Mutations in a minibinder for a Hymenobacter WG repeat-containing protein

The target was a WG repeat-containing protein from Hymenobacter.

Target sequence: MKALFFSLAASLLAGATSALAQYQPGVYTSSQEYVENSPSQPGAVSDLGAAHPYIEVVHANTYAVHRVPRTHAWGYVNKHGQTFRLVDNKPYKIQPQQNGLVIYSRQRPIQNGRYTQVITEHFYSEGLDGKLRPLTKRALRQPLAMAQ

Starting binder sequence: SEEEDDKEILRLMRKYGGASFMRIIMQLVREGEMELSPEDKRRLERLFFQYLREFGSEAEAKEYAAM

Backbone model:
Amino acid sequence: MKALFFSLAASLLAGATSALAQYQPGVYTSSQEYVENSPSQPGAVSDLGAAHPYIEVVHANTYAVHRVPRTHAWGYVNKHGQTFRLVDNKPYKIQPQQNGLVIYSRQRPIQNGRYTQVITEHFYSEGLDGKLRPLTKRALRQPLAMAQ
Amino acid sequence: SEEEDDKEILRLMRKYGGASFMRIIMQLVREGEMELSPEDKRRLERLFFQYLREFGSEAEAKEYAAM
Repeated sequence: MKALFFSLAASLLAGATSALAQYQPGVYTSSQEYVENSPSQPGAVSDLGAAHPYIEVVHANTYAVHRVPRTHAWGYVNKHGQTFRLVDNKPYKIQPQQNGLVIYSRQRPIQNGRYTQVITEHFYSEGLDGKLRPLTKRALRQPLAMAQ
Repeated sequence: SEEEDDKEILRLMRKYGGASFMRIIMQLVREGEMELSPEDKRRLERLFFQYLREFGSEAEAKEYAAM
């Protein structure tokens, strides 16, 4: 039991720095909650966009719907295990990272004549609460990525 | 500016580890999350070797060579 627990604890530390880090789905009201894997509102998350002043969470056991003001959320984890930090009311997807440098991606539609393309932009912050800064000026253009 | 961007990349390499920084970028490219033109790749590598000369370690050089 002790050896298994120690190995699990070591795996969690390494897992927190690996691509396999698995955070509980829900809304996190601080980066500390995210670090502790302890969302204020655990459950299935719905982000209906900036026009809606809340992030909605459906609790798995009770199916109760909780609404967290977007201004009170640090971020959220969806049912696919993808983490999003809310900055200026916009969700930025956190890429799996190690060493305190946080890398983000955000997809935006752009109009190119009569066609809409999806571009992917990358940002970084120093720490989970750091200011977002652009990592690259070059955007990945994926005309079909947003349709998926 | 390009010079300002280079200074920021070197600062990040110094603070978080040059080899670690390169591994993050290479992983994003490998996963299809980021595009890196051949010119940008060469520029990034030149900055990494500048970092190695000024601040890096033999261990970091070996780590990058194993990528």

All structures and outcomes described here were predicted by computation, and binding was never measured.

The first design, p.Leu12Glu/p.Ser20Asp/p.Glu35Tyr, was predicted to be severely damaging. It could not be placed reliably on the target. Leu12, in the binder's first helix, had rested against target Tyr124, while the other two residues only grazed the surface. Putting a charge into that hydrophobic contact, near target Glu126, was a plausible cause.

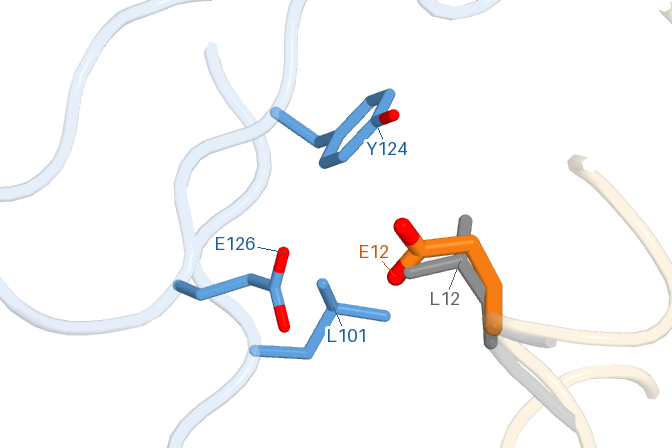
Binder p.Leu12Glu overlaid on the earlier pose, with the old side chain gray, the new one orange and target Leu101, Tyr124 and Glu126 blue. Only one of the repeated predictions is pictured each time, with dashes for its possible hydrogen bonds; the discussion ignores those that don't recur across predictions.

With p.Ile24Gln/p.Ala59Glu, predicted binding was stronger. Ile24, in the second helix, had made only glancing contacts, whereas glutamine packed against target Ile103 and hydrogen-bonded to the backbone of target Leu101. Position 59 had no lasting contact in either form, so the amide seemed the likelier contributor. This became the working design.

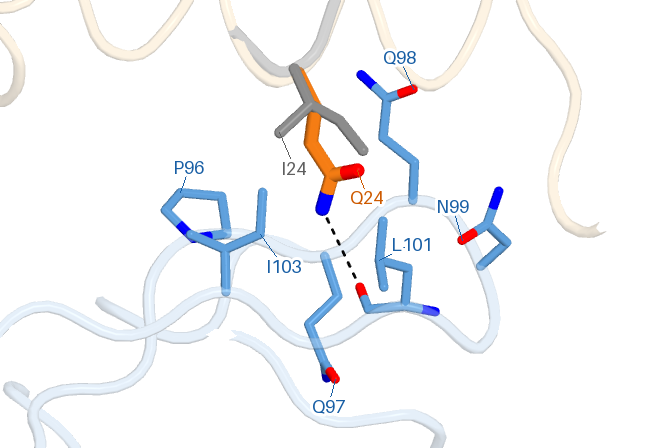
Binder p.Ile24Gln among target Pro96, Gln97, Gln98, Asn99, Leu101 and Ile103.

The predicted effect of p.Glu2Asp/p.Glu8Ala/p.Glu33Lys was strongly negative, and no dependable pose emerged. Binder Glu8 had hydrogen-bonded to target Tyr124 and paired with target Arg133, neither of which an alanine side chain can do. Glu33, in a binder loop, had a backbone hydrogen bond to target His122, and lysine there may have been repelled by nearby target Lys93.

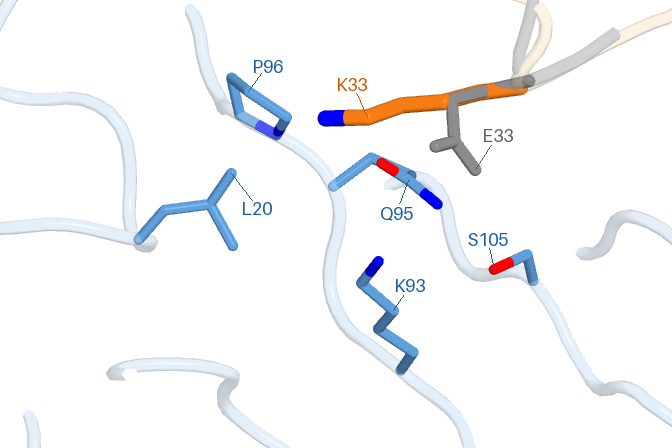
Binder p.Glu33Lys overlaid on the earlier pose, near target Lys93, Gln95 and Pro96.

For p.Phe21Leu/p.Leu28Ser, computed binding went down sharply. In the second helix, Phe21 had lain against target Leu101, and Leu28 against target Gln95 and Ile103. The smaller replacements scarcely reached the target, and binder Glu8 lost its salt bridge to target Arg133. Thinning this hydrophobic face probably loosened the wider interface.

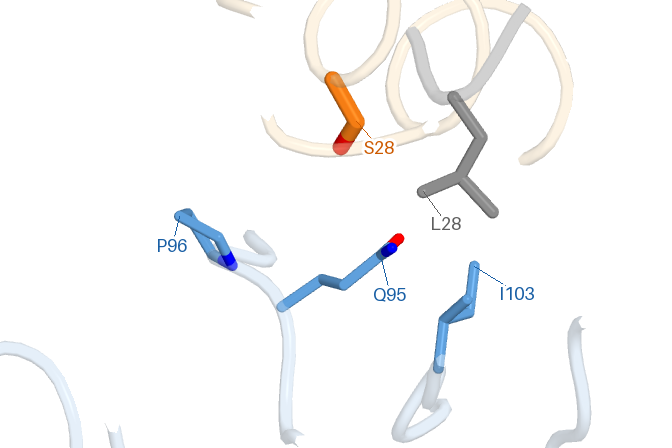
Binder p.Leu28Ser beside target Gln95, Pro96 and Ile103.

The combination p.Arg11Ser/p.Tyr16Trp/p.Phe21Leu/p.Asp40Gln was predicted to weaken binding greatly. Its placement was uncertain. Binder Arg11 and Tyr16 had both engaged target Glu126, by a salt bridge and a hydrogen bond respectively, and Tyr16 had also fitted against target Asn99, Gly100 and Leu101. Serine lacks the charge and tryptophan the hydroxyl, and the ring at position 21 was again missing, so several losses may have added up.

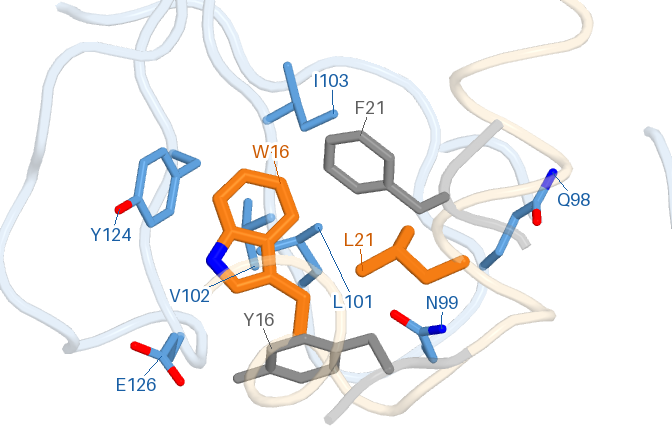
Binder p.Tyr16Trp/p.Phe21Leu overlaid on the earlier pose, with target Asn99, Leu101, Tyr124 and Glu126.

Predicted binding was much weaker with p.Arg11Leu/p.Gln24Glu/p.Asp40Met. No convincing complex was obtained. Leucine could not replace the salt bridge from binder Arg11 to target Glu126. Glutamate at position 24 kept the shape of glutamine but could not donate a hydrogen bond, which may have mattered beside the target backbone at Leu101.

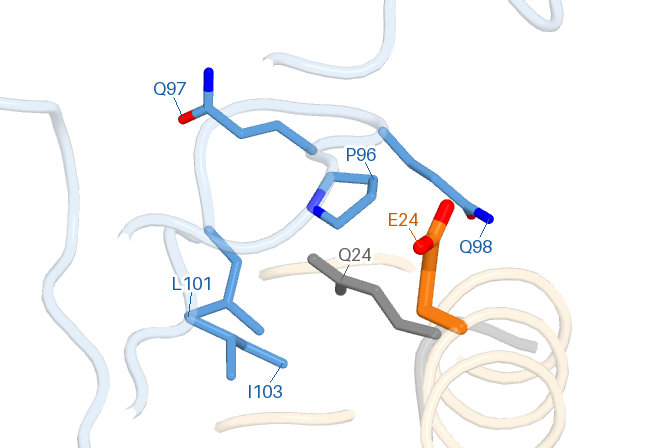
Binder p.Gln24Glu overlaid on the earlier pose, among target Pro96, Gln97, Leu101 and Ile103.

The design p.Glu2Asp/p.Leu36Gln/p.Arg43Glu was predicted to be advantageous. Arg43, in the third helix, had no stable partner, but glutamate formed salt bridges with target Lys137 and Arg138. Binder Asp6 took over from Asp5 in pairing with Lys137, and Asp5 gained a hydrogen bond to target Thr136. Since Asp2 made no steady contact and Gln36 only brushed target Ala139, the charge reversal offered the best explanation. All three mutations entered the working design.

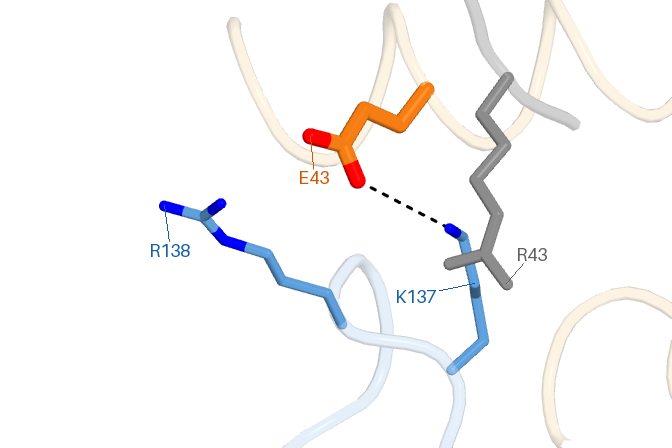
Binder p.Arg43Glu with target Lys137 and Arg138.

With p.Leu28Val/p.Leu47Phe, the predicted effect was strongly negative. The pose became unreliable. Binder Leu28 had packed against target Gln95 and Ile103, and Leu47 against target Lys137. Although both replacements were hydrophobic, valine may have been too short, like serine before it, or phenylalanine may have fitted poorly.

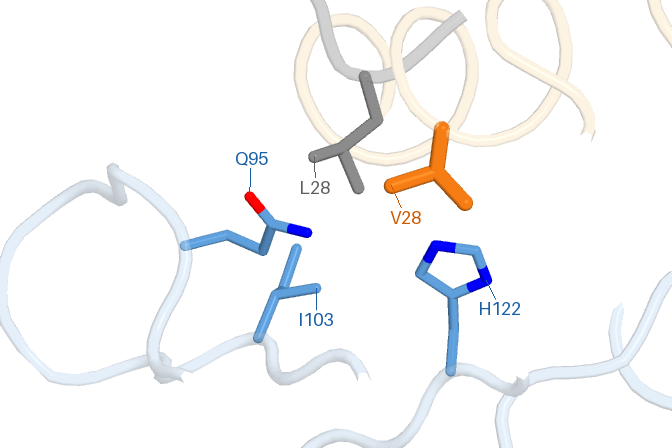
Binder p.Leu28Val near target Gln95, Ile103 and His122.

The pair p.Asp5Glu/p.Gln24Phe was predicted to be highly damaging. Binder Glu5 still touched target Thr136 and Lys137 but lost the hydrogen bond to Thr136. Phe24 packed against target Pro96 and Ile103 but could not hydrogen-bond to the backbone of Leu101. Binder Asp6 and Ile9 also lost contact with Lys137. Packing alone apparently did not make up for the polar interactions.

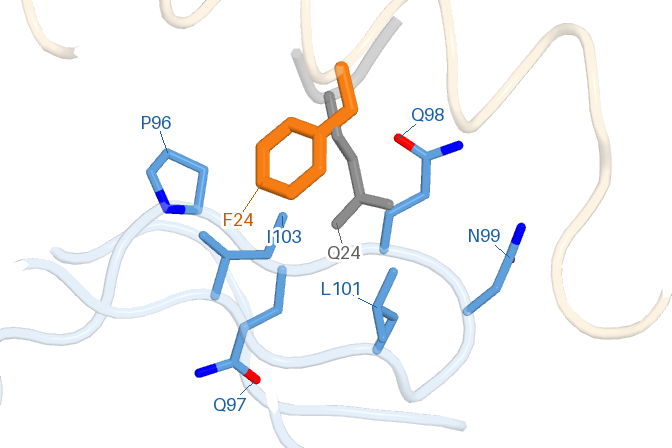
Binder p.Gln24Phe beside target Pro96, Leu101 and Ile103.

Computed binding went down with p.Met34Ile/p.Glu39Tyr. Met34, in the binder loop, had spanned target His122 and Leu140, whereas the shorter, branched isoleucine reached only His122. Tyr39 made a new hydrogen bond to the backbone of target Leu135, but the binder shifted, separating its Asp5 from target Thr136 and its Ile25 from Leu140. The new contact seemed to come at the expense of established ones.

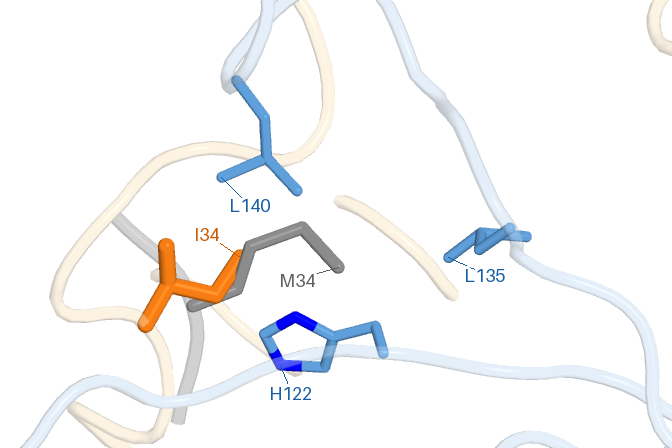
Binder p.Met34Ile with target His122, Leu135 and Leu140.

For p.Tyr16His/p.Phe21Tyr/p.Glu43Arg, predicted binding was far weaker. The binding position could not be resolved with confidence. Histidine probably lacked the reach of binder Tyr16 toward target Glu126, and Tyr21 added a hydroxyl to the nonpolar contact with target Leu101. Arginine at position 43 restored a positive charge where glutamate had paired with target Lys137 and Arg138.

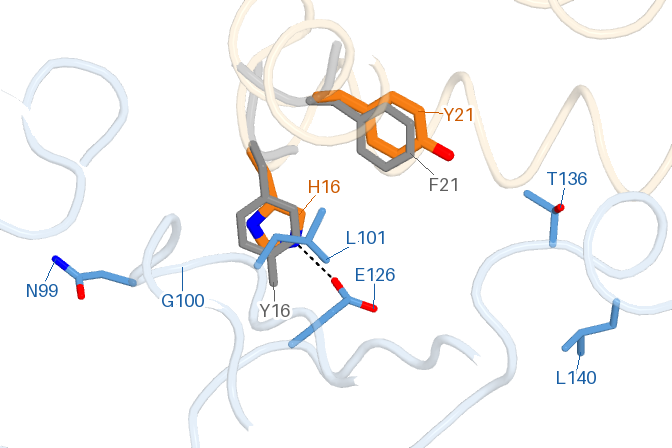
Binder p.Tyr16His/p.Phe21Tyr with target Asn99, Gly100, Leu101 and Glu126.

The mutations p.Leu12Phe/p.Ser20Met/p.Leu47Ser were predicted to weaken binding substantially. Binder Phe12 extended beyond target Tyr124 to Leu101, Glu126 and Arg133, while Met20 stayed peripheral. Ser47 traded packing on target Lys137 for a hydrogen bond to the backbone of target Leu140. The binder moved, and its Asp5 left target Thr136 and Lys137, suggesting that broader contact at position 12 did not mean a better overall fit.

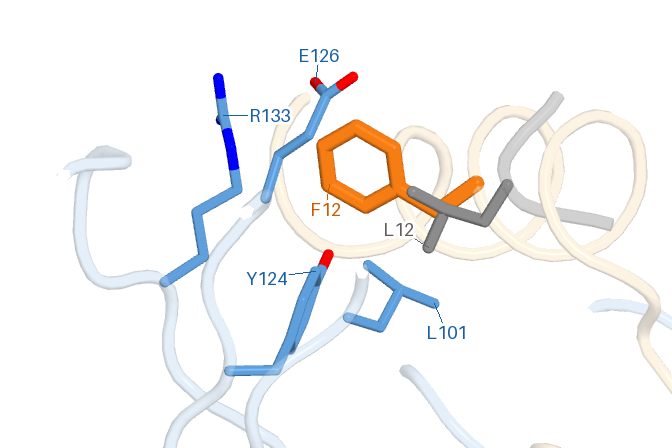
Binder p.Leu12Phe among target Leu101, Tyr124, Glu126 and Arg133.

The predicted effect of p.Asp5Glu/p.Arg11Met/p.Ile25Lys/p.Glu33Ile was severely negative. No trustworthy pose was found. Besides lengthening binder Asp5, the mutations removed the charges that had paired Arg11 with target Glu126 and Glu33 with target Lys93, and put a charge where Ile25 had met target Leu140. Any of these could have contributed.

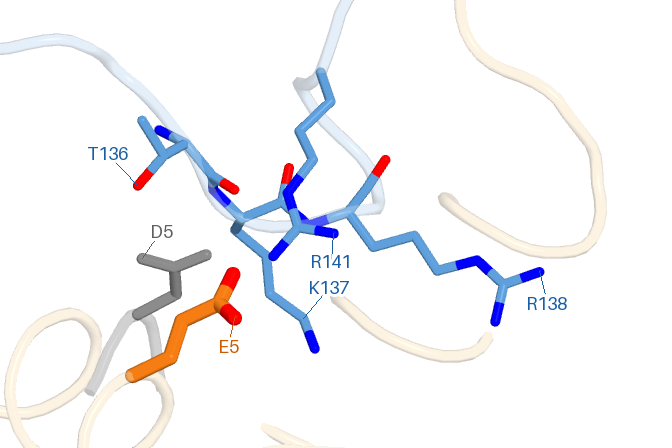
Binder p.Asp5Glu overlaid on the earlier pose, near target Thr136, Lys137 and Arg138.

With p.Ser20Glu/p.Met26Lys/p.Glu31Ser/p.Leu44Met, computed binding went up. In the third helix, Leu44 had packed against target Leu140, and the longer, flexible methionine reached target Ala139 as well. Binder Glu20 skimmed target Gln98 and Asn99, and positions 26 and 31 had no persistent contacts. The extra packing may have helped, but these small differences did not clearly explain the gain. The four mutations were carried into the working design.

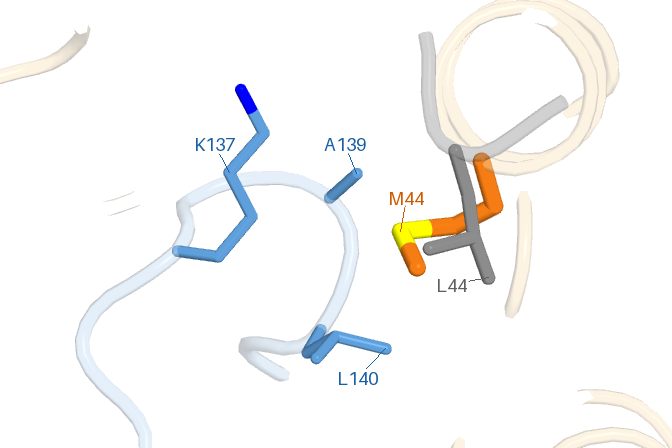
Binder p.Leu44Met with target Lys137, Ala139 and Leu140.

The design p.Asp6Ser/p.Ile9Arg/p.Phe21Tyr/p.Asp40Glu was predicted to be damaging. Binder Ser6 and Arg9 gave up the salt bridge and packing that their predecessors had made with target Lys137, while Tyr21 stayed against target Leu101. Arg9 hydrogen-bonded to the backbone of target Leu135 and Glu40 paired with target Arg138, but the binder shifted, and Asp5 lost target Thr136 as Ile25 lost target Leu140. These losses apparently outweighed the gains.

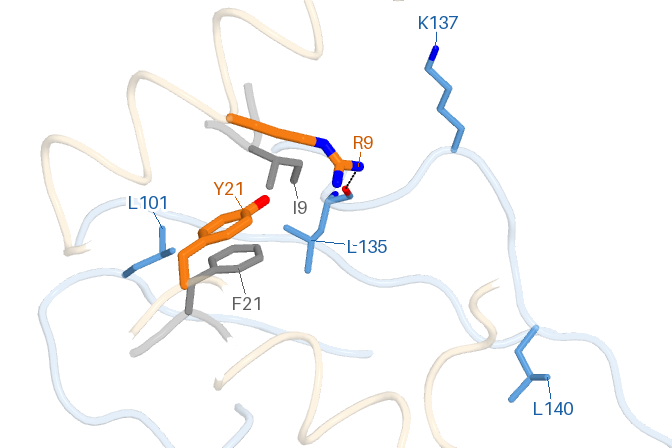
Binder p.Ile9Arg/p.Phe21Tyr with target Leu101, Leu135, Lys137 and Leu140.

For p.Asp5Glu/p.Asp6Glu, predicted binding was much weaker. Binder Glu5 hydrogen-bonded to the backbone of target Lys137 instead of to Thr136, Glu6 lost the salt bridge to Lys137, and Glu43 lost packing on target Lys137 and Ala139. As both mutations preserved charge, side-chain length appeared to matter at one or both positions.

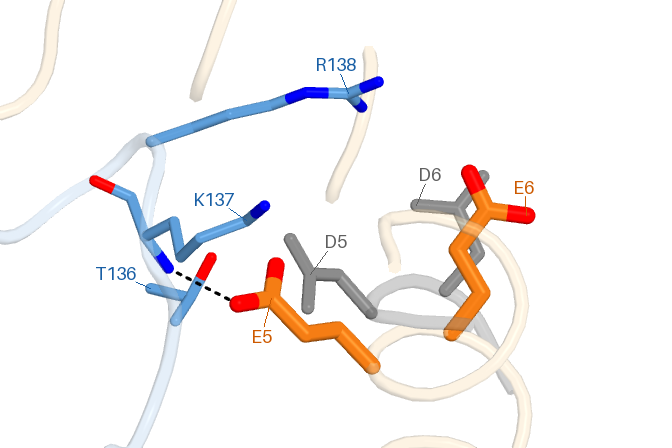
Binder p.Asp5Glu/p.Asp6Glu beside target Thr136, Lys137 and Arg138.

The best design overall was the one that added p.Ser20Glu/p.Met26Lys/p.Glu31Ser/p.Leu44Met to p.Ile24Gln/p.Ala59Glu and p.Glu2Asp/p.Leu36Gln/p.Arg43Glu. Its interface was modelled with confidence, and its predicted binding was far stronger than that of the starting binder.

Final binder sequence: SDEEDDKEILRLMRKYGGAEFMRQIKQLVRSGEMEQSPEDKREMERLFFQYLREFGSEEEAKEYAAM

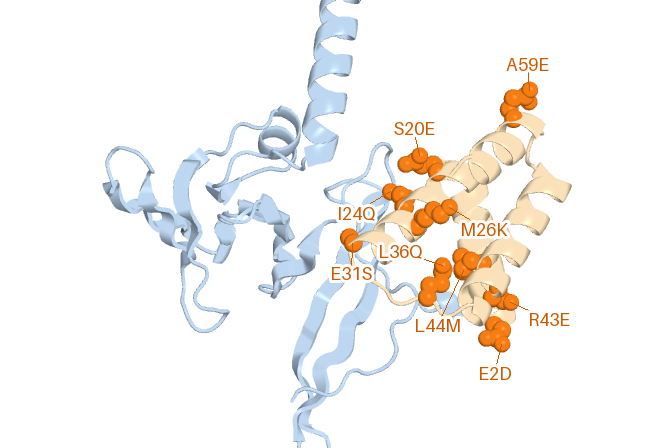
The final complex, with the target pale blue, the binder pale orange and side chains that differ from the start shown as orange spheres.

Because mutations always came in groups, the preferences at single positions remained inferences. Around target Thr136, Lys137 and Arg138, the predictions favored acidic binder residues, with short aspartates at positions 5 and 6 and glutamate at 43, supported by nonpolar Ile9. Target Glu126 was best served by binder Arg11, Lys15 and the hydroxyl of Tyr16, and target Tyr124 by binder Glu8 and Leu12. In the loop, binder Glu33 engaged target Lys93, Gln95 and the His122 region.

The favored hydrophobic contacts placed binder Phe21 on target Leu101, Leu28 on target Gln95, and Ile25, Met34 and Met44 around target Leu140. Position 24 did best with glutamine against target Ile103, although its backbone hydrogen bond was not evident in the final model. The predictions argued against shrinking these side chains, placing charges in nonpolar contacts, removing the partners of target Glu126 or Lys137, and adding contacts that pulled the binder away from target Thr136 and Leu140.